# An antibody Fv against a DUF503 domain-containing protein from a Planctomycetota bacterium

Target sequence: MLIAALQLELAIPWAMSLKDKRRAVKGLKERIRHRFKASTAEVGDLDLWRSAIIGVVLVGTDARVLEGCCRKIVDYVEEFPNARLEDFALEII

Starting heavy and light chains, each numbered sequentially: VH: EVQLQQSGAELVKPGASVKISCKASGYTFTRSKMNWVKQSRGKSLEWIGYIYSDLGYTNYNQRFKGKATLTVDKSSSTAYIQLNSLTSEDSAVYYCARYRYKNGEIKEYWGQGTSVTVSS VL: DIVMTQTTSSLSASLGDRVTISCRASQDIYGFVNWYQQKPDGTVKLLLYYAPSLQSGVPSRFSGSGSGTDYSLTISNLEPEDIATYYCQQTYIKTRTFGGGTKLEIK

All structures and effects on binding here are computed predictions of the interface, not measurements.

## Heavy His54, Phe55 and Ser99 with light Ser30

This mutant puts histidine in place of heavy Asp54, phenylalanine in place of heavy Leu55, and serine in place of both heavy Tyr99 and light Tyr30. In CDR-H2, Asp54 touches target Phe88 and hydrogen-bonds to the Leu90 backbone, while Leu55 lies against target Glu67, Arg71, Phe88 and Leu90. Neither tyrosine makes a lasting contact.

The predicted effect is neutral, so the starting sequence remains the working design. His54 and Phe55 preserve the backbone hydrogen bonds at their positions and still cover target Leu90, which may explain the tolerance.

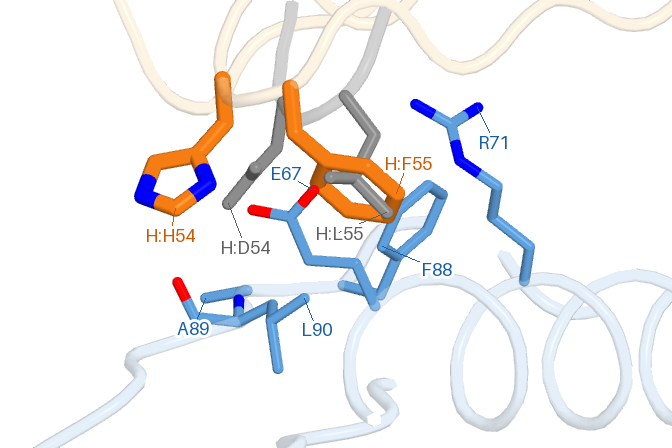
Heavy Phe55 and His54 near target Glu67, Arg71, Phe88 and Leu90, with old side chains gray, new ones orange and target residues blue. Here and below, any dashes link polar atoms that lie close in one sampled model; the text counts only contacts that most of the models share.

## Heavy Phe52

Phenylalanine in place of heavy Tyr52 removes a CDR-H2 hydroxyl. The tyrosine hydrogen-bonds to target Glu78 and the Leu85 backbone, and rests against Asp87 and Phe88.

With a neutral predicted effect, the substitution is set aside. Both hydrogen bonds disappear but the contacts with Asp87 and Phe88 survive, suggesting that the hydroxyl adds little.

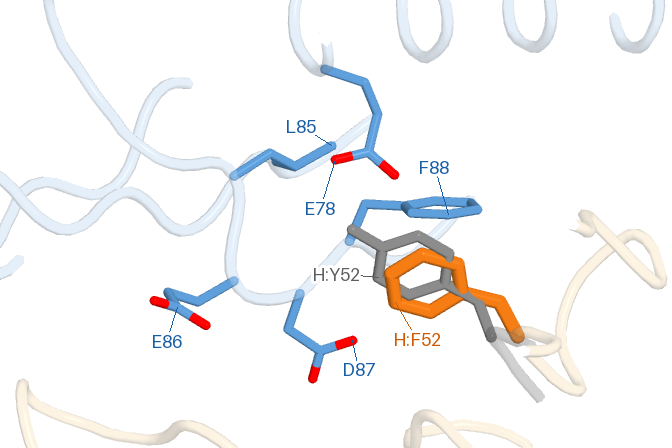
Phenylalanine in place of heavy Tyr52, beside target Glu78, Leu85, Asp87 and Phe88.

## Heavy Phe57 with light Trp30, Met32 and Glu91

Phenylalanine goes in place of heavy Tyr57, which covers target Val74, Asp75, Glu78 and Phe88 and hydrogen-bonds to Asp75. The light chain takes tryptophan in place of Tyr30, methionine in place of Phe32 and glutamate in place of Thr91. Phe32 touches target Pro13 and Arg84, and Thr91 hydrogen-bonds to Arg84.

The predicted effect is negative, and the working design stands. Phe57 loses target Asp75 and Glu78, Met32 loses Arg84, and Trp30 finds no partner. Glu91 bonds to Arg84 through its backbone and forms no salt bridge. Any of these could contribute.

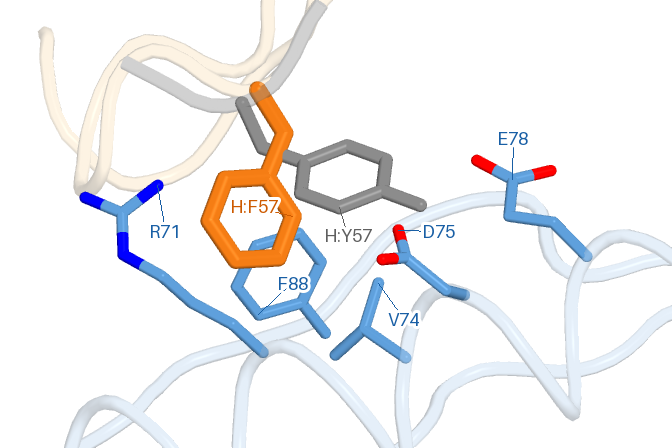
Phenylalanine in place of heavy Tyr57, near target Arg71, Val74, Asp75, Glu78 and Phe88.

## Heavy Asp103

Aspartate in place of heavy Asn103 adds a charge to CDR-H3, where the asparagine only grazes target Asp45, Leu48 and Ser51.

Here the predicted effect is negligible, and asparagine stays. Asp103 makes no sustained contact, so there was probably little to lose.

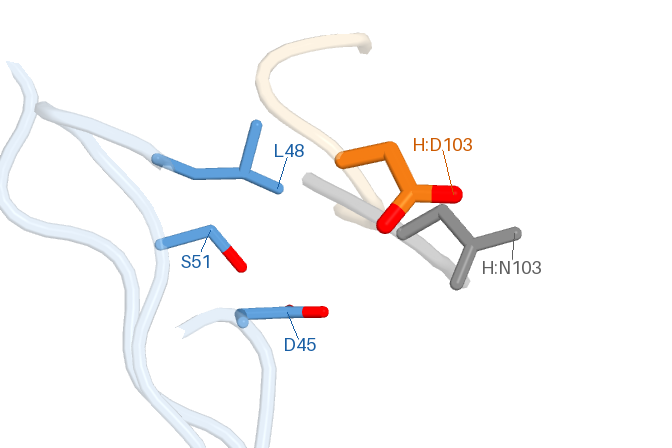
Aspartate in place of heavy Asn103, with target Asp45, Leu48 and Ser51.

## Light Leu31

Leucine in place of light Gly31 adds a side chain to a CDR-L1 position with no stable target contact.

The predicted effect is positive, and this mutant becomes the working design. Leu31 settles against Pro13 and Trp14 in a target loop, and covering their nonpolar rings is the likely benefit. Hydrogen bonds also appear from heavy Asn103 to target Asp45 and from light Tyr92 to target Asn82.

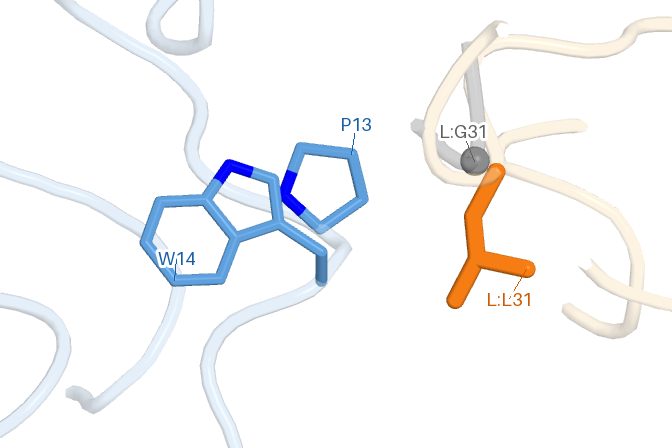
Leucine in place of light Gly31, beside target Pro13 and Trp14.

## Heavy Tyr31, Tyr33 and Arg52 with light Phe50

Tyrosine goes in place of heavy Arg31 and Lys33, which form CDR-H1 salt bridges with target Glu9 and Glu86, respectively. Arginine in place of heavy Tyr52 and phenylalanine in place of light Tyr50 complete the mutant; both tyrosines currently hydrogen-bond to target Glu86, the former to its backbone.

The predicted effect is strongly negative, so none is kept. The Fv shifts on the target, and heavy Asp54 and Leu55 lose their backbone hydrogen bonds. New salt bridges, including heavy Arg52 to target Glu78, fail to compensate. Removing two positive charges opposite acidic strands is a plausible cause, though it is not isolated.

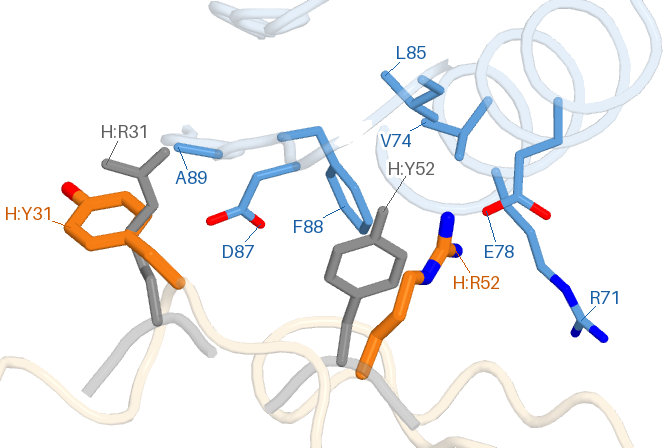
Heavy Arg52 and Tyr31 near target Val74, Glu78, Asp87, Phe88 and Ala89.

## Heavy Phe52 alongside light Leu31

Phenylalanine in place of heavy Tyr52 returns in the current background, where the tyrosine bonds to the target Glu86 backbone and touches Asp87 and Phe88.

The predicted effect is neutral, leaving tyrosine in position. Phe52 again keeps the packing without the hydrogen bond, so the ring seems to be the useful part.

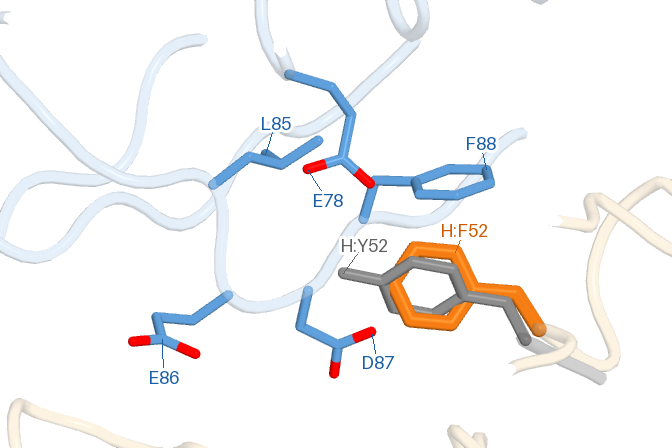
Phenylalanine in place of heavy Tyr52, beside target Glu86, Asp87 and Phe88.

## Light Glu31

Glutamate in place of light Leu31 brings a charge to the position facing target Pro13 and Trp14.

This mutant is dropped, its predicted effect being negative. Glu31 only brushes Pro13 and leaves Trp14. A carboxylate prefers water and probably makes a poor cover for these rings.

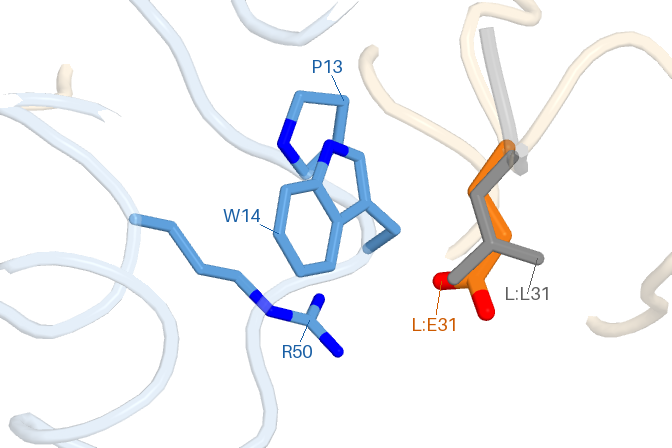
Glutamate in place of light Leu31, near target Pro13, Trp14 and Arg50.

## Heavy Met55, Val57 and Gly103 with light Ile31

The heavy chain takes methionine in place of Leu55, valine in place of Tyr57 and glycine in place of Asn103, with isoleucine in place of light Leu31. Leu55 and Tyr57 span the target's helix and neighboring Phe88, Asn103 bonds to target Asp45, and Leu31 covers target Pro13 and Trp14.

A strongly negative predicted effect leaves the working design unchanged. Met55 reproduces leucine's contacts, but Val57 reaches only target Arg71, abandoning Val74, Asp75 and Phe88. That makes valine the leading suspect, although Gly103 also loses the Asp45 bond and Ile31 loses Trp14.

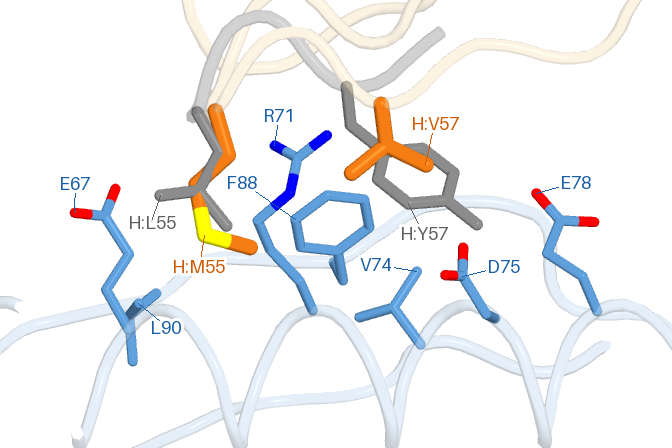
Heavy Met55 and Val57 near target Glu67, Arg71, Val74, Asp75, Phe88 and Leu90.

## Heavy Val54 and Asp103 with light Lys92 and Arg94

Valine goes in place of heavy Asp54, which contacts target Phe88 and Leu90, and aspartate in place of heavy Asn103, the partner of target Asp45. CDR-L3 takes lysine in place of light Tyr92, which bonds to target Asn82, and arginine in place of light Lys94, which pairs with target Glu79.

Together their predicted effect is positive, and all four enter the working design. Arg94 bridges both Asp75 and Glu79 on the target helix, while Lys92 bonds to the target Pro81 backbone and to Arg84. Val54 keeps Phe88 but loses the Leu90 bond. Better charge pairing may explain the gain, but credit cannot be divided, and Asp103, close to the like-charged Asp45, may simply be a passenger.

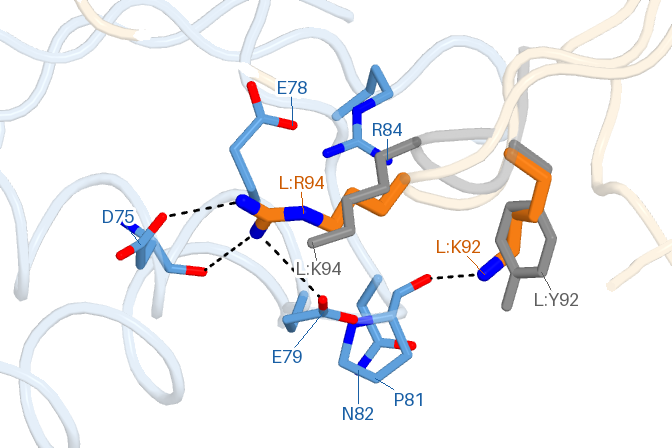
Light Arg94 and Lys92 near target Asp75, Glu79, Pro81, Asn82 and Arg84.

## Heavy Phe101 with light Tyr92, Ser93 and Lys94

Phenylalanine goes in place of heavy Tyr101, a CDR-H3 residue that hydrogen-bonds to target Ser51 and the Leu10 backbone. The light chain takes tyrosine in place of Lys92 and lysine in place of Arg94, the partners of target Pro81, Asp75 and Glu79. It also takes serine in place of Ile93, which skims target Arg84.

The predicted effect is negative, and the mutant is discarded. Phe101 still packs but makes neither hydrogen bond, and CDR-L3 loses target Pro81 and Asp75. Either set of polar losses could be responsible.

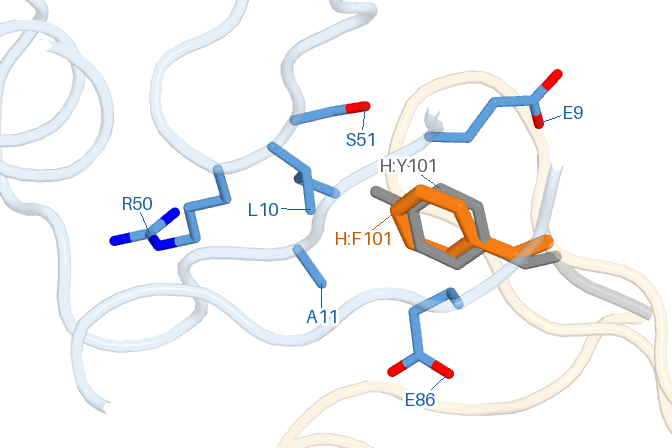
Phenylalanine in place of heavy Tyr101, among target Glu9, Leu10, Ala11, Ser51 and Glu86.

## Heavy Gly32

Glycine in place of heavy Ser32 removes a CDR-H1 side chain that has no persistent target contact.

Its predicted effect is positive, so glycine joins the working design. The Gly32 backbone hydrogen-bonds to target Asp87, perhaps because glycine lets the loop approach or bend more freely. Heavy Asn59 gains target Glu78 and light Arg96 gains target Glu86, although light Arg94 releases target Asp75.

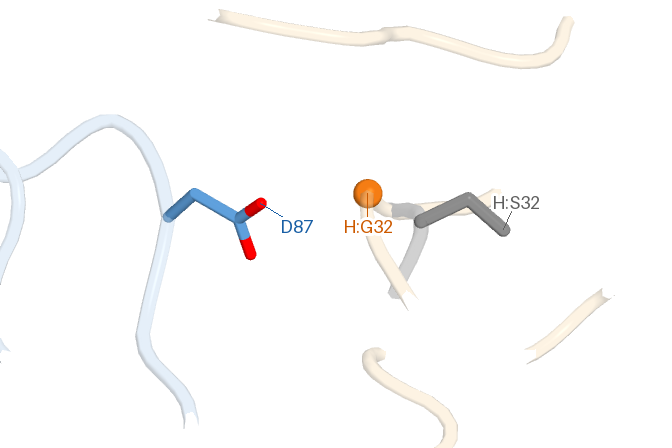
Glycine in place of heavy Ser32, beside target Asp87.

## Heavy Asn32 and Phe57 with light Trp92 and Gln96

This mutant has asparagine in place of heavy Gly32, phenylalanine in place of heavy Tyr57, tryptophan in place of light Lys92 and glutamine in place of light Arg96. The old residues bond to target Asp87, Asp75, Pro81 and Glu86, respectively.

The predicted effect is strongly negative, and the working design holds. All four bonds vanish, as does the salt bridge from heavy Lys33 to target Glu86. Phe57 retains its packing, so the cost probably lies in the combined polar losses.

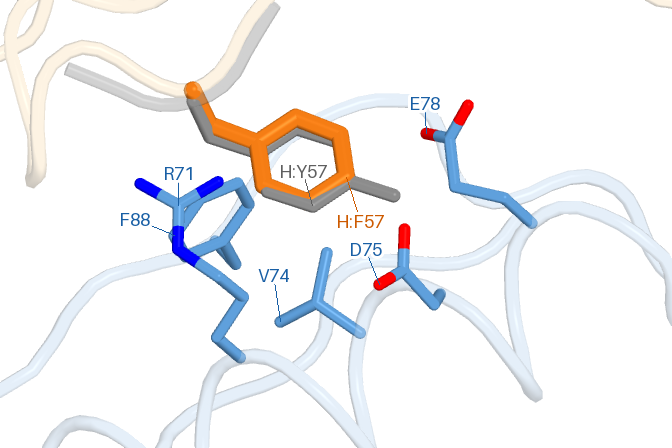
Phenylalanine in place of heavy Tyr57, against target Arg71, Val74, Asp75, Glu78 and Phe88.

## Heavy Ala32

Alanine in place of heavy Gly32 adds a methyl group where the backbone meets target Asp87.

Glycine stays, because the predicted effect is negative. The backbone bond is lost, along with the neighboring heavy Lys33 salt bridge to target Glu86. Even a small side chain appears to disturb this loop's fit.

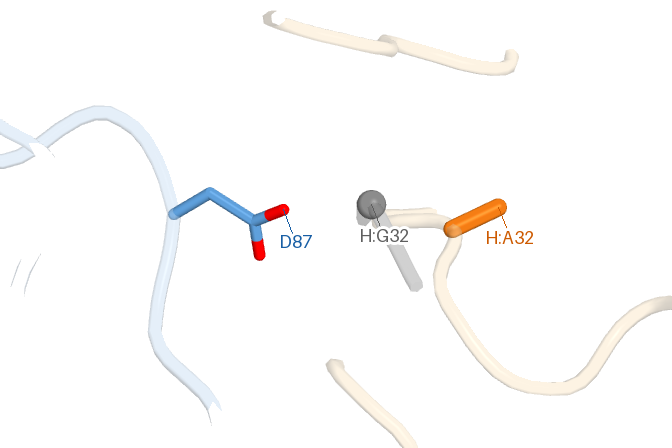
Alanine in place of heavy Gly32, beside target Asp87.

## Light Met31

Methionine goes in place of light Leu31, which now touches only target Pro13.

The predicted effect is neutral, and leucine is retained. Met31 reaches both Pro13 and Trp14, suggesting that either nonpolar side chain serves this patch.

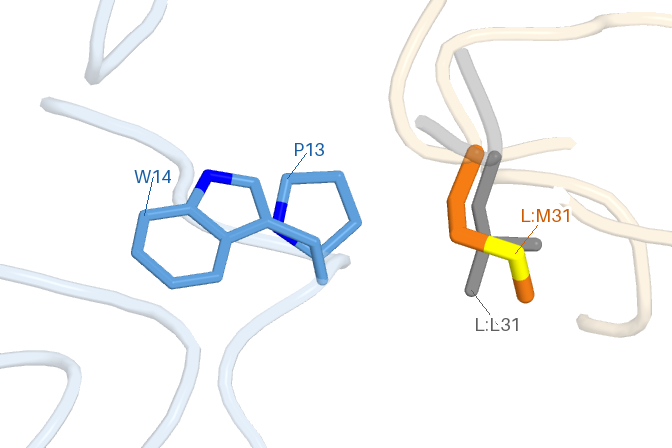
Methionine in place of light Leu31, beside target Pro13 and Trp14.

## Light Phe50

Phenylalanine goes in place of light Tyr50 in CDR-L2, which rests on target Ala11 and Pro13 and hydrogen-bonds to Glu86.

Again the predicted effect is negligible, and the working design is unchanged. Phe50 keeps the packing alone. The hydroxyl may be dispensable because Glu86 has other partners.

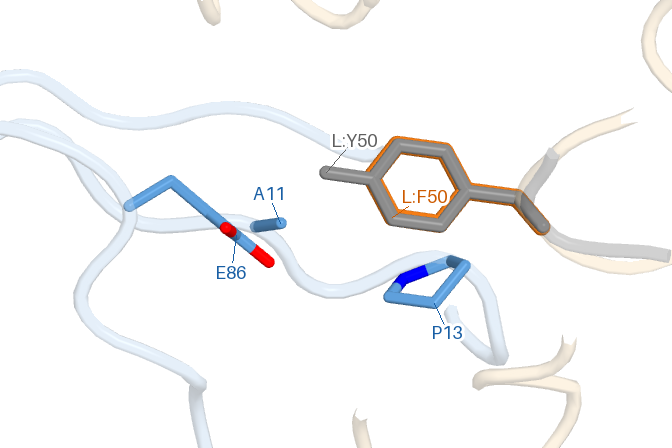
Phenylalanine in place of light Tyr50, near target Ala11, Pro13 and Glu86.

## Heavy Arg32, Val52 and Phe54 with light Met30

The heavy chain takes arginine in place of Gly32, valine in place of Tyr52 and phenylalanine in place of Val54, which together contact target Glu86, Asp87 and Phe88. Methionine goes in place of light Tyr30, now touching target Trp14.

The predicted effect is negative, so none is adopted. Arg32 bridges target Glu9 and Asp87, but heavy Arg31 loses those same partners, an exchange that probably gains nothing. Met30 keeps Trp14, while Val52 holds only Phe88 and Phe54 merely grazes Leu90, so poorer packing may also contribute.

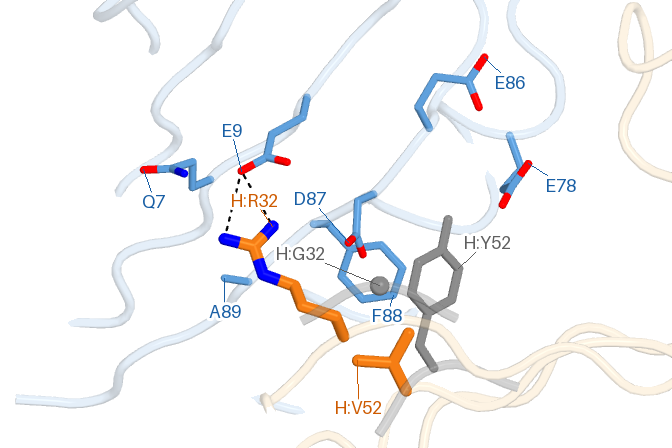
Heavy Val52 and Arg32 near target Glu9, Glu86, Asp87 and Phe88.

## What this target wants from a binder

The best design carries heavy Gly32, Val54 and Asp103 with light Leu31, Lys92 and Arg94. Relative to the start, their predicted effect is strongly positive.

Final sequence: VH: EVQLQQSGAELVKPGASVKISCKASGYTFTRGKMNWVKQSRGKSLEWIGYIYSVLGYTNYNQRFKGKATLTVDKSSSTAYIQLNSLTSEDSAVYYCARYRYKDGEIKEYWGQGTSVTVSS VL: DIVMTQTTSSLSASLGDRVTISCRASQDIYLFVNWYQQKPDGTVKLLLYYAPSLQSGVPSRFSGSGSGTDYSLTISNLEPEDIATYYCQQTKIRTRTFGGGTKLEIK

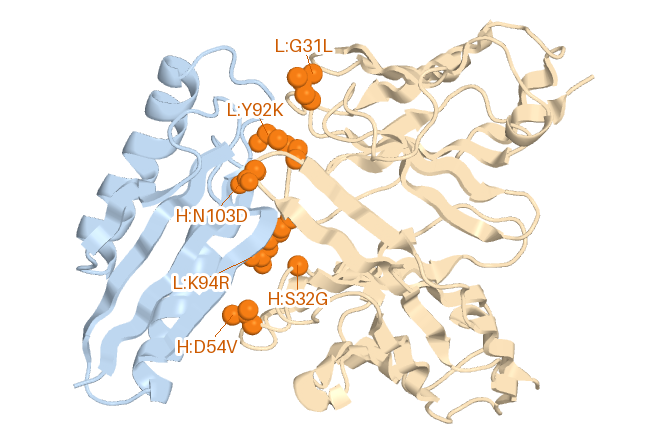
The final complex, with the target pale blue, the binder pale orange and side chains that differ from the start as orange spheres.

Single substitutions give the clearest advice. The predictions favor glycine at heavy 32, whose backbone meets target Asp87, over serine or alanine. At light 31, facing target Pro13 and Trp14, they favor leucine or methionine over glycine or glutamate. At heavy 52 and light 50, an aromatic ring suffices without its hydroxyl.

The rest is inferred from contacts and combined substitutions. The predictions favor positive charges at heavy Arg31 and Lys33 and light Arg96, opposite target Glu9, Glu86 and Asp87, and at light Arg94, opposite target Glu79. They also favor nonpolar side chains at heavy 54 and 55 near target Phe88 and Leu90, and light Lys92 bonding to the target Pro81 backbone. Heavy Tyr57 and Tyr101 supply both packing and hydrogen bonds, and every mutant replacing either has a negative predicted effect. Avoid losing those tyrosines, stripping positive charge opposite the acidic strands, or adding a charge that only takes over a neighbor's salt bridges.